Scientist: The target is a bacterial DUF4440 domain-containing protein, with this sequence: MNDLDLIERDRLRALVEADVDRAARLHADDFQLITPSGRVFSKEGYLEAVRSGDIDYALWDPGEIVVRSYGDVAVIRYPSEIAFTVGGTRTPRGRYWHTDLYERHDGRWQVVWSQATGIER

The starting minibinder is: MEVEFSPDMTELEIIEKALEAAEEAEDPDDIFFIYKKAARAAGNKEVTSGLQSSDPEALIKALRIFKEELQ

A model of the two together, with the target as the first chain:
Amino acid sequence: MNDLDLIERDRLRALVEADVDRAARLHADDFQLITPSGRVFSKEGYLEAVRSGDIDYALWDPGEIVVRSYGDVAVIRYPSEIAFTVGGTRTPRGRYWHTDLYERHDGRWQVVWSQATGIER
Amino acid sequence: MEVEFSPDMTELEIIEKALEAAEEAEDPDDIFFIYKKAARAAGNKEVTSGLQSSDPEALIKALRIFKEELQ
């Protein structure tokens, strides 16, 4: 099992549990998320939204995580099912492709870029 | 999905209320949110680790097991 498979699953659990201290250790300081709607979140903005409950993940179930490693840089890709709310409003349960760029510094992997694309039902 | 838990509820009271709400849910997707809210209120990390299940019936079954364990 690739280390990044386990690290990504740990990151998702931290986000679902709203354990932002654990999540902060897994996100690079210059992290950016691009949502399916094209919104861009910084690390600070994203983790604050998770901390406050403005983004509230109830389910984030990843499928097979494929990893391409290039030394201290890696890209992962996987489909998922997500159930969540934004601003208290339910987003319909959906499926998404995720492409995440990871960098390793001092033996520690952190996600740098995350982008999600909606999958039609 | 509008299930509420107060700070003075016991773990059993939380699980019982969550199970009732989950069994009454018209939209099975509400069960994910009910389960997560109950897991947080009960403070049980083993319950929280079950948040990766995409099967609402599995979550109801888990709540029933937790209820039996607490009685």

Colleague: Every structure and outcome here is a computed prediction, with no experimental confirmation.

Scientist: Does T48S/Q52G/S53I/S54N hurt or help binding?

Colleague: It helps predicted binding greatly, and this design becomes the template. The starting binder has no reliable placement. Now its loop residue Asn54 rests against target Leu59 and Asp61 and hydrogen-bonds to Asp61, Glu81 and Arg93. The binder's Gly52, Ile53 and helix 3 Ser48 only graze the target. An amide both donates and accepts hydrogen bonds, which may suit this patch of mixed charge, but no substitution can be credited alone.

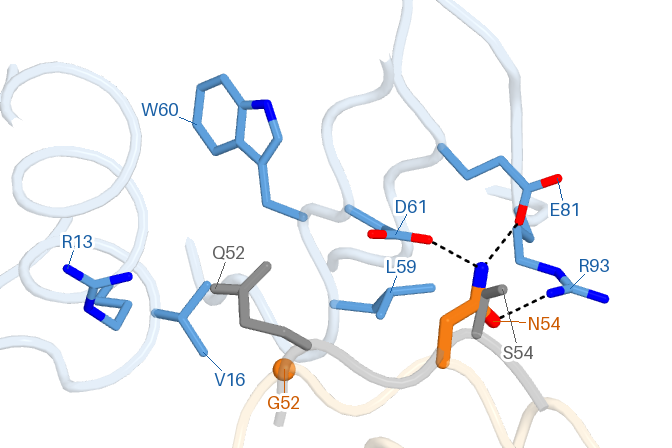
S54N and Q52G near target Val16, Leu59, Asp61, Glu81 and Arg93, with old side chains gray, new ones orange and target residues blue. In every panel, a dashed line is a polar contact in that particular model; a bond that most other predictions lack is treated as absent in the text.

Scientist: Does binding get worse or better with D30E?

Colleague: Most likely neither: the prediction is about level, so the template stays. On binder helix 2, aspartate and the longer glutamate both form a salt bridge with target Arg90, suggesting some latitude in reach.

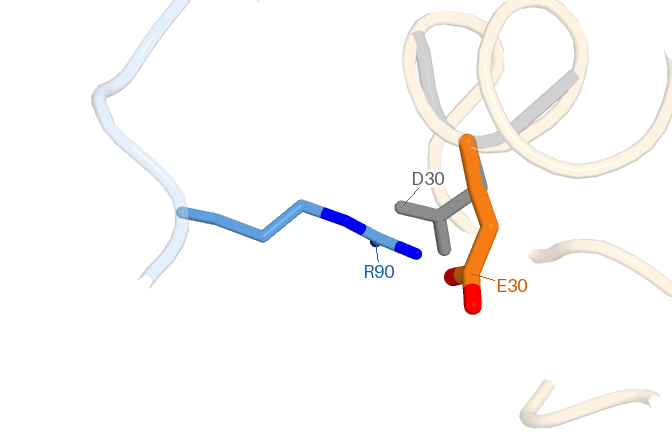
D30E beside target Arg90.

Scientist: Judge D27W/D29W/D30Y/S48K: does binding drop?

Colleague: Yes, predicted binding drops sharply, and the binder's placement becomes uncertain. In the template, binder Asp29 and Asp30 on helix 2 pair with target Arg93 and Arg90 respectively, while binder Asp27, in a loop, and Ser48 make little or no contact. Trading those paired acids for neutral aromatics may be the cost.

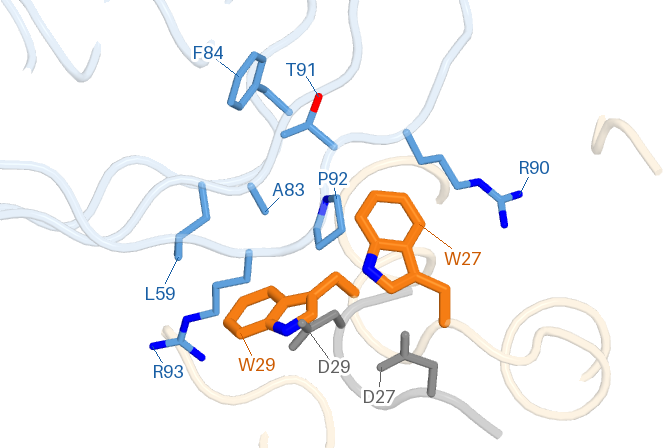
D29W and D27W with target Leu59, Phe84, Arg90 and Arg93.

Scientist: Say whether D27T/D29E/F33H/N54F hurts or helps.

Colleague: It hurts badly in the prediction, with no dependable binding mode. Binder Phe33, on helix 2, normally lies against target Ala58, Ala83, Phe84, Thr85 and Arg90. Histidine is smaller and more polar, and phenylalanine at binder position 54 cannot make asparagine's side-chain hydrogen bonds. Either could contribute.

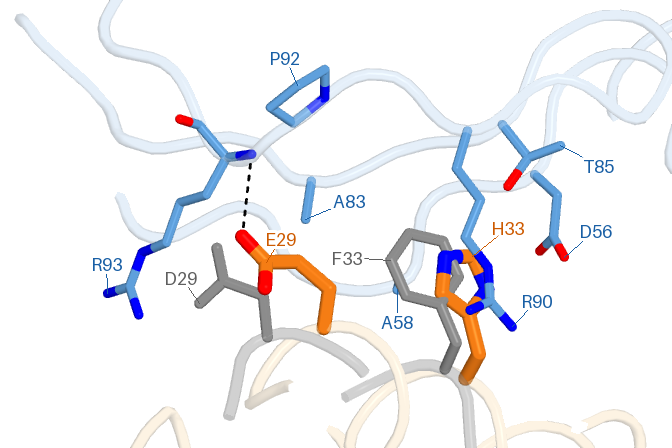
F33H and D29E with target Ala58, Ala83, Thr85, Arg90 and Arg93.

Scientist: Is binding worse or better with D29F/F33I/K36Y/L51W?

Colleague: Far worse, by the prediction, and no clear complex emerges. The template's Lys36, on helix 2, hydrogen-bonds to the backbone of target Val16 and Tyr57 and pairs with Asp56. Tyrosine lacks that charge. The binder also loses its Asp29 acid and Phe33 ring and gains bulk at loop position 51, so several causes are plausible.

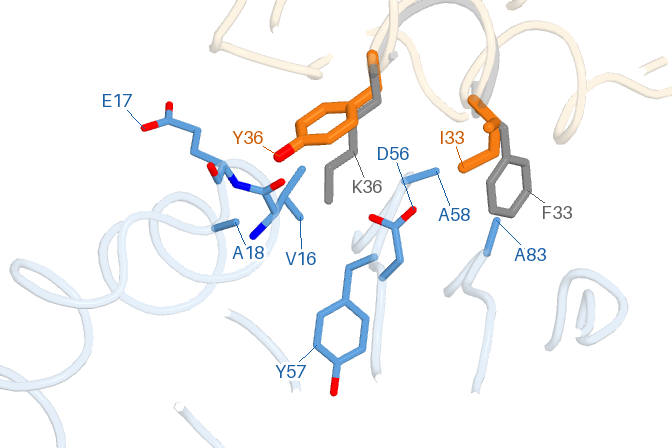
K36Y and F33I laid onto the template's pose, with target Val16, Asp56, Tyr57, Ala58 and Ala83.

Scientist: Does binding drop with D30A/K36A/R40S/N54Q?

Colleague: Yes, it is predicted to fall steeply, leaving the docking unresolved. The alanines remove the charges that pair with target Arg90 and Asp56. Serine is probably too short to replace binder Arg40, which reaches from helix 2 to the backbone of target Glu17. The longer amide at binder position 54 cannot be judged separately.

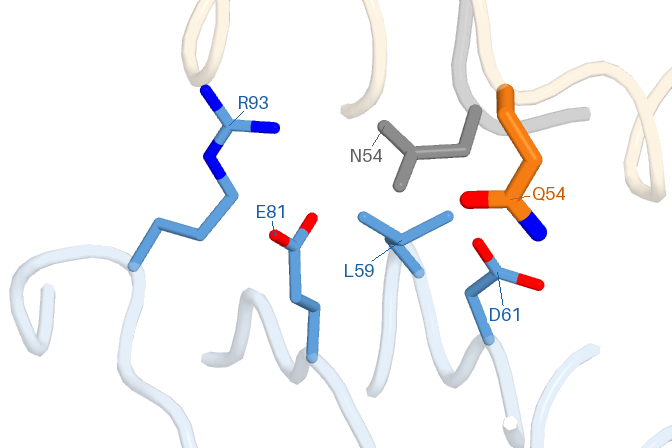
N54Q laid onto the template's pose, with target Leu59, Asp61, Glu81 and Arg93.

Scientist: Does L51A hurt or help?

Colleague: It helps predicted binding by a wide margin and joins the template. Binder Leu51 only brushes target Val16 and Glu17, whereas Ala51 hydrogen-bonds through its backbone to target Arg13. Binder Lys36 settles against target Asp56 and Ala58, and binder Arg40 switches from the backbone of target Glu17 to that of Val50. The smaller side chain may let the binder seat better, even though its Phe33 loses target Thr85 and its Asn54 loses the bond to target Glu81.

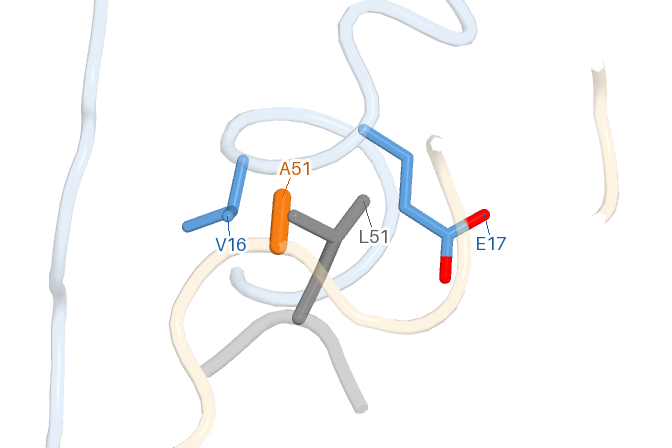
L51A beside target Val16 and Glu17.

Scientist: Does E2M/D30E/F32I/K36R make binding worse or better?

Colleague: Much worse in the prediction, with no trustworthy placement. Methionine cannot keep the salt bridge from binder Glu2, in the N-terminal loop, to target Arg90. Binder Phe32, on helix 2, covers target Ala58 and Leu59, which isoleucine may do less well. K36R keeps the charge, but its broader tip might not fit where lysine does.

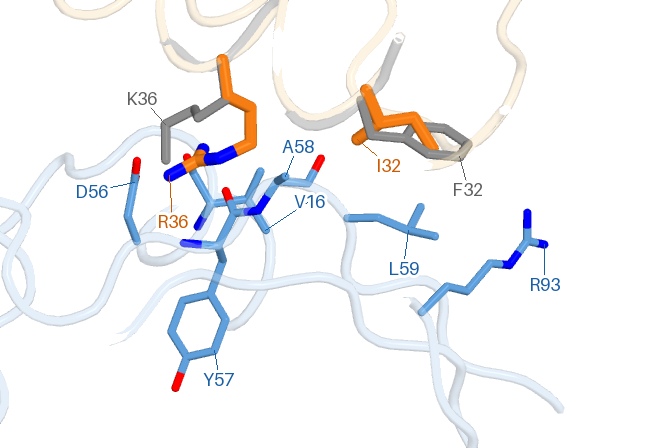
K36R and F32I laid onto the template's pose, with target Val16, Asp56, Tyr57, Ala58 and Leu59.

Scientist: Judge E2D: does binding drop?

Colleague: No, predicted binding holds about steady, and the template keeps Glu2. The shorter acid still pairs with target Arg90, echoing the tolerance at binder position 30.

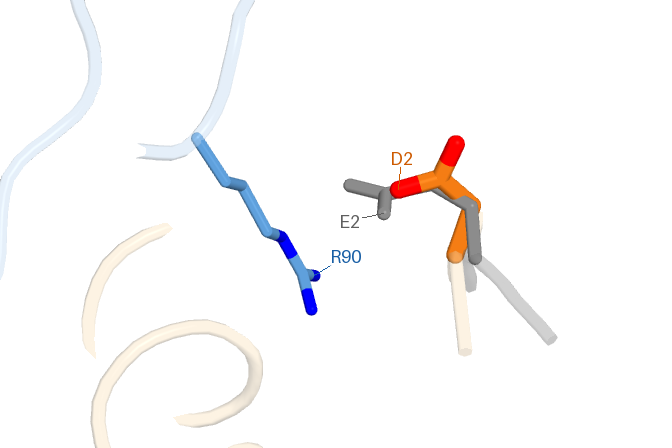
E2D beside target Arg90.

Scientist: Say whether E2D/D29V/G50K/A51G hurts or helps.

Colleague: It hurts heavily, as modelled, and the binder finds no definite position. Valine cannot replace binder Asp29's salt bridge to target Arg93. Lysine on binder helix 3 adds positive charge where glycine has no stable contact, and A51G may loosen the loop that bonds to target Arg13. E2D, neutral alone, is the least likely cause.

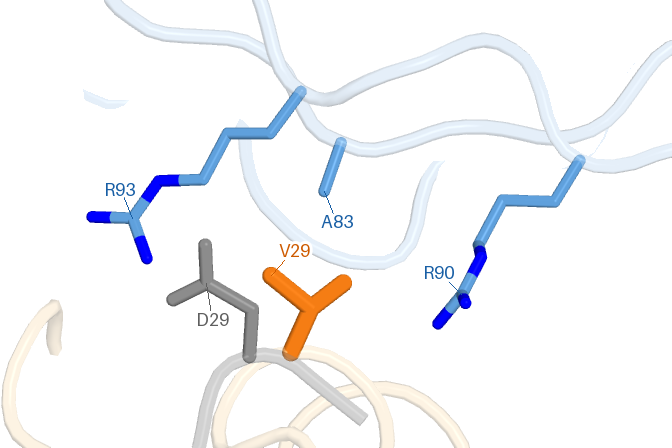
D29V with target Ala83, Arg90 and Arg93.

Scientist: Is binding worse or better with E2D/F33W/R40I/N54M?

Colleague: It is expected to be far worse, with the complex poorly defined. Binder Arg40 bonds to the backbone of target Val50 and Arg51 and pairs with Asp56, which isoleucine cannot do. Methionine likewise gives up binder Asn54's hydrogen bonds, and tryptophan may be too large for binder Phe33's site.

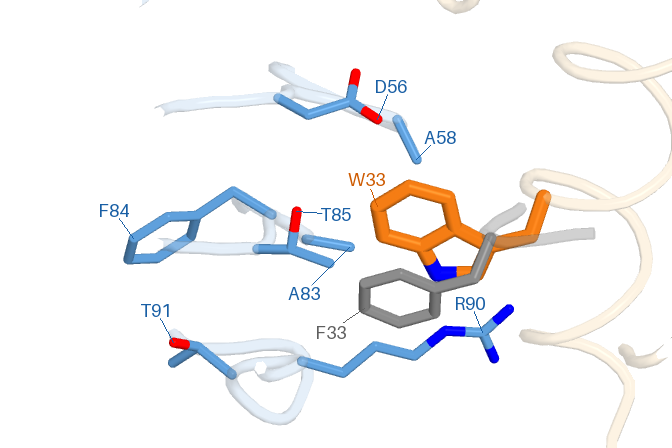
F33W with target Ala58, Ala83, Phe84, Thr85 and Arg90.

Scientist: Does binding drop with R40K?

Colleague: Yes, computed binding drops a long way. Binder Lys40 keeps the charge but makes no lasting target contact. Arginine's longer reach and flat, hydrogen-bonding tip probably let it engage target Asp56 and the nearby backbone together. The loss spreads: binder Ala51 releases target Arg13, and binder Gly52 loses its backbone-to-backbone bond with target Ala58. Regained contacts with target Thr85 and Glu81 do not compensate.

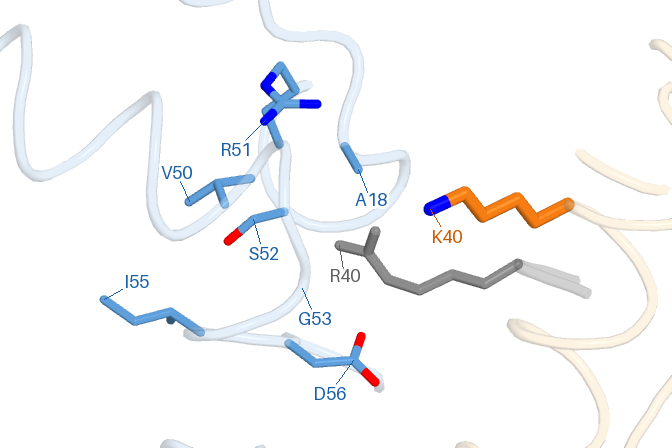
R40K with target Val50, Arg51 and Asp56.

Scientist: Does E2Q/F32M/K36Q/G52S hurt or help?

Colleague: It hurts predicted binding severely, and no convincing arrangement remains. The glutamines remove charges that pair with target Arg90 and Asp56, and methionine replaces the ring lying on target Ala58 and Leu59. Serine may also restrict the backbone shape that lets binder Gly52 bond to target Ala58.

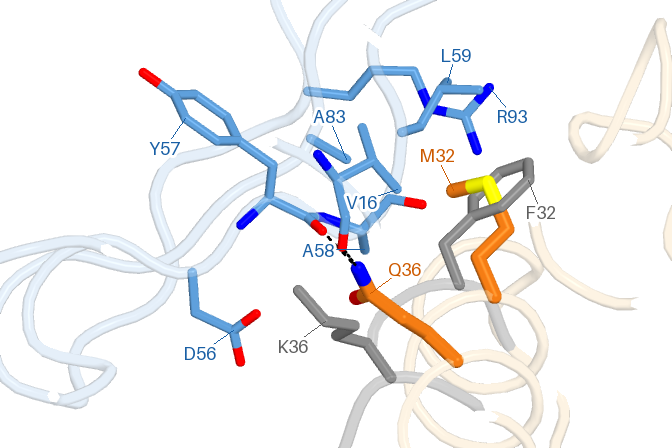
K36Q and F32M with target Val16, Asp56, Tyr57, Ala58 and Leu59.

Scientist: Does binding get worse or better with D29E/D30E/F33Y/R40K?

Colleague: Far worse, the prediction says, with the binder's position in doubt. Each substitution keeps its chemical class, but R40K is already costly alone and could be enough. Whether a longer acid facing target Arg93 or an added hydroxyl near target Ala83 also matters is unresolved.

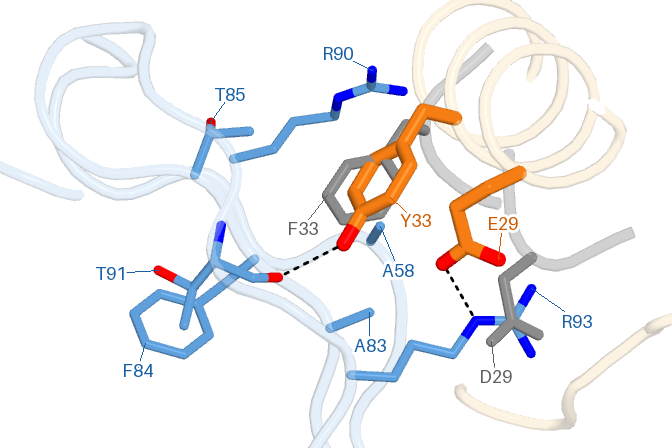
F33Y and D29E with target Ala58, Ala83, Phe84, Arg90 and Arg93.

Scientist: Judge A42L: does binding drop?

Colleague: Yes, modelled binding drops greatly. Neither residue at this helix 2 position keeps contact with the target, yet the binder shifts. Its Lys36 stops nestling against target Asp56 and Ala58, and its Arg40 trades the backbone of target Val50 for that of Glu17. The extra bulk presumably acts indirectly.

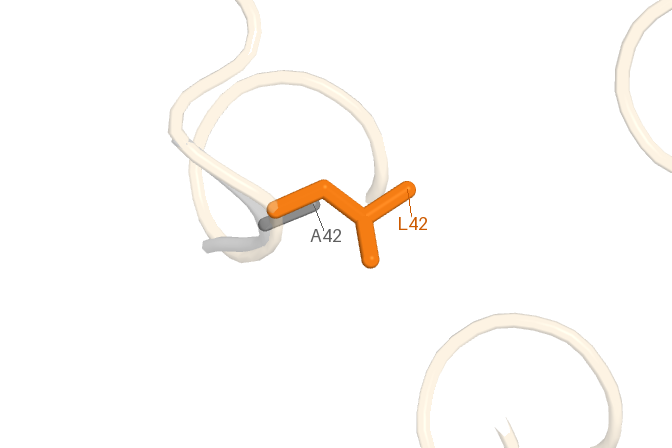
A42L, with the old binder laid onto the new pose and no target residue near enough to draw.

Scientist: Say whether E2D/R40K/S49A/A51L hurts or helps.

Colleague: It hurts a great deal in the prediction. Binder Lys40 again fails to engage, and the backbone bonds from binder Ser49, on helix 3, and Ala51 to target Arg13 disappear. Binder Asp2 loses target Arg90, which gains binder Asp27 as a partner. The result fits what R40K and L51A show individually.

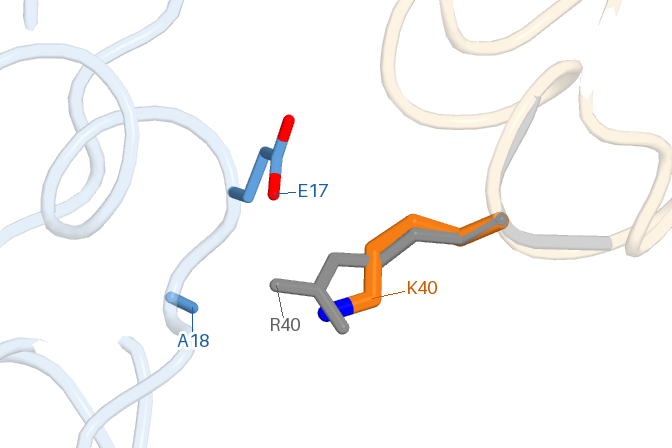
R40K, with the old binder laid onto the new pose, near target Glu17 and Ala18.

Scientist: Is binding worse or better with E2D/A42L/G50Y/I65T?

Colleague: Better, according to the prediction, and all of these enter the template. Binder Asp2 keeps the salt bridge to target Arg90, and binder Tyr50 lightly touches target Arg13, where glycine has no stable contact. Binder positions 42 and 65, the latter on helix 4, hold no contact before or after. These contacts do not explain the gain, or why A42L is tolerated in this company.

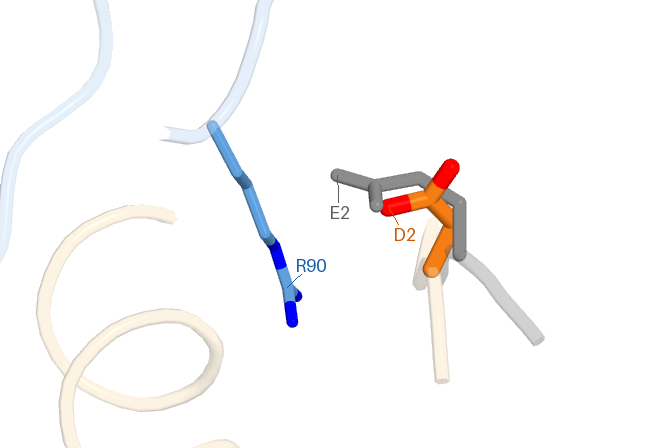
E2D next to target Arg90.

Scientist: Which design is best overall?

Colleague: That one, predicted to bind far better than the start. It carries E2D/A42L/T48S/G50Y/L51A/Q52G/S53I/S54N/I65T, and its sequence is: MDVEFSPDMTELEIIEKALEAAEEAEDPDDIFFIYKKAARALGNKEVSSYAGINDPEALIKALRTFKEELQ

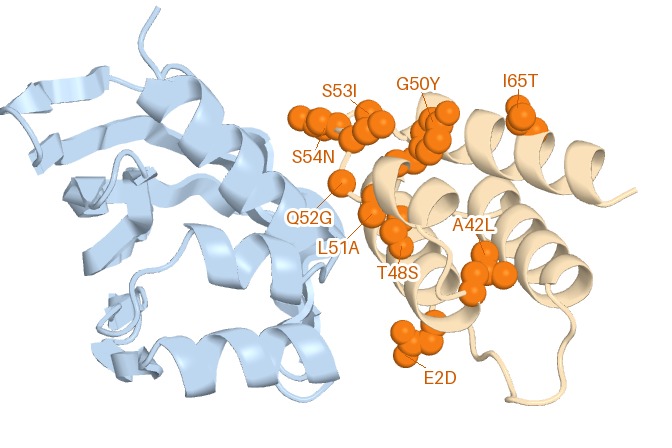
The whole final complex, with the target pale blue, the binder pale orange and side chains that differ from the start as orange spheres.

Scientist: What does this target want from a binder?

Colleague: The predictions favor a helix 2 with an aromatic center flanked by charges. Binder Phe32 and Phe33 cover the patch around target Ala58, Leu59, Ala83 and Phe84. On one side, binder Lys36 and Arg40 engage target Asp56 and backbone groups, with the clearest evidence for arginine at 40. On the other, binder Asp29 meets target Arg93, and acids at binder positions 2 and 30 meet target Arg90, each tolerating either length when changed alone.

They also favor small residues in the loop after helix 3. Binder Ala51, along with Ser49, offers its backbone to target Arg13, and binder Gly52 does so to target Ala58. Binder Asn54 adds an amide for target Asp61 and Arg93.

They disfavor lysine at binder position 40, leucine at 51, and A42L alone. Combinations that strip the paired charges or replace the phenylalanines also fare poorly in the predictions, although each substitution's share is unknown.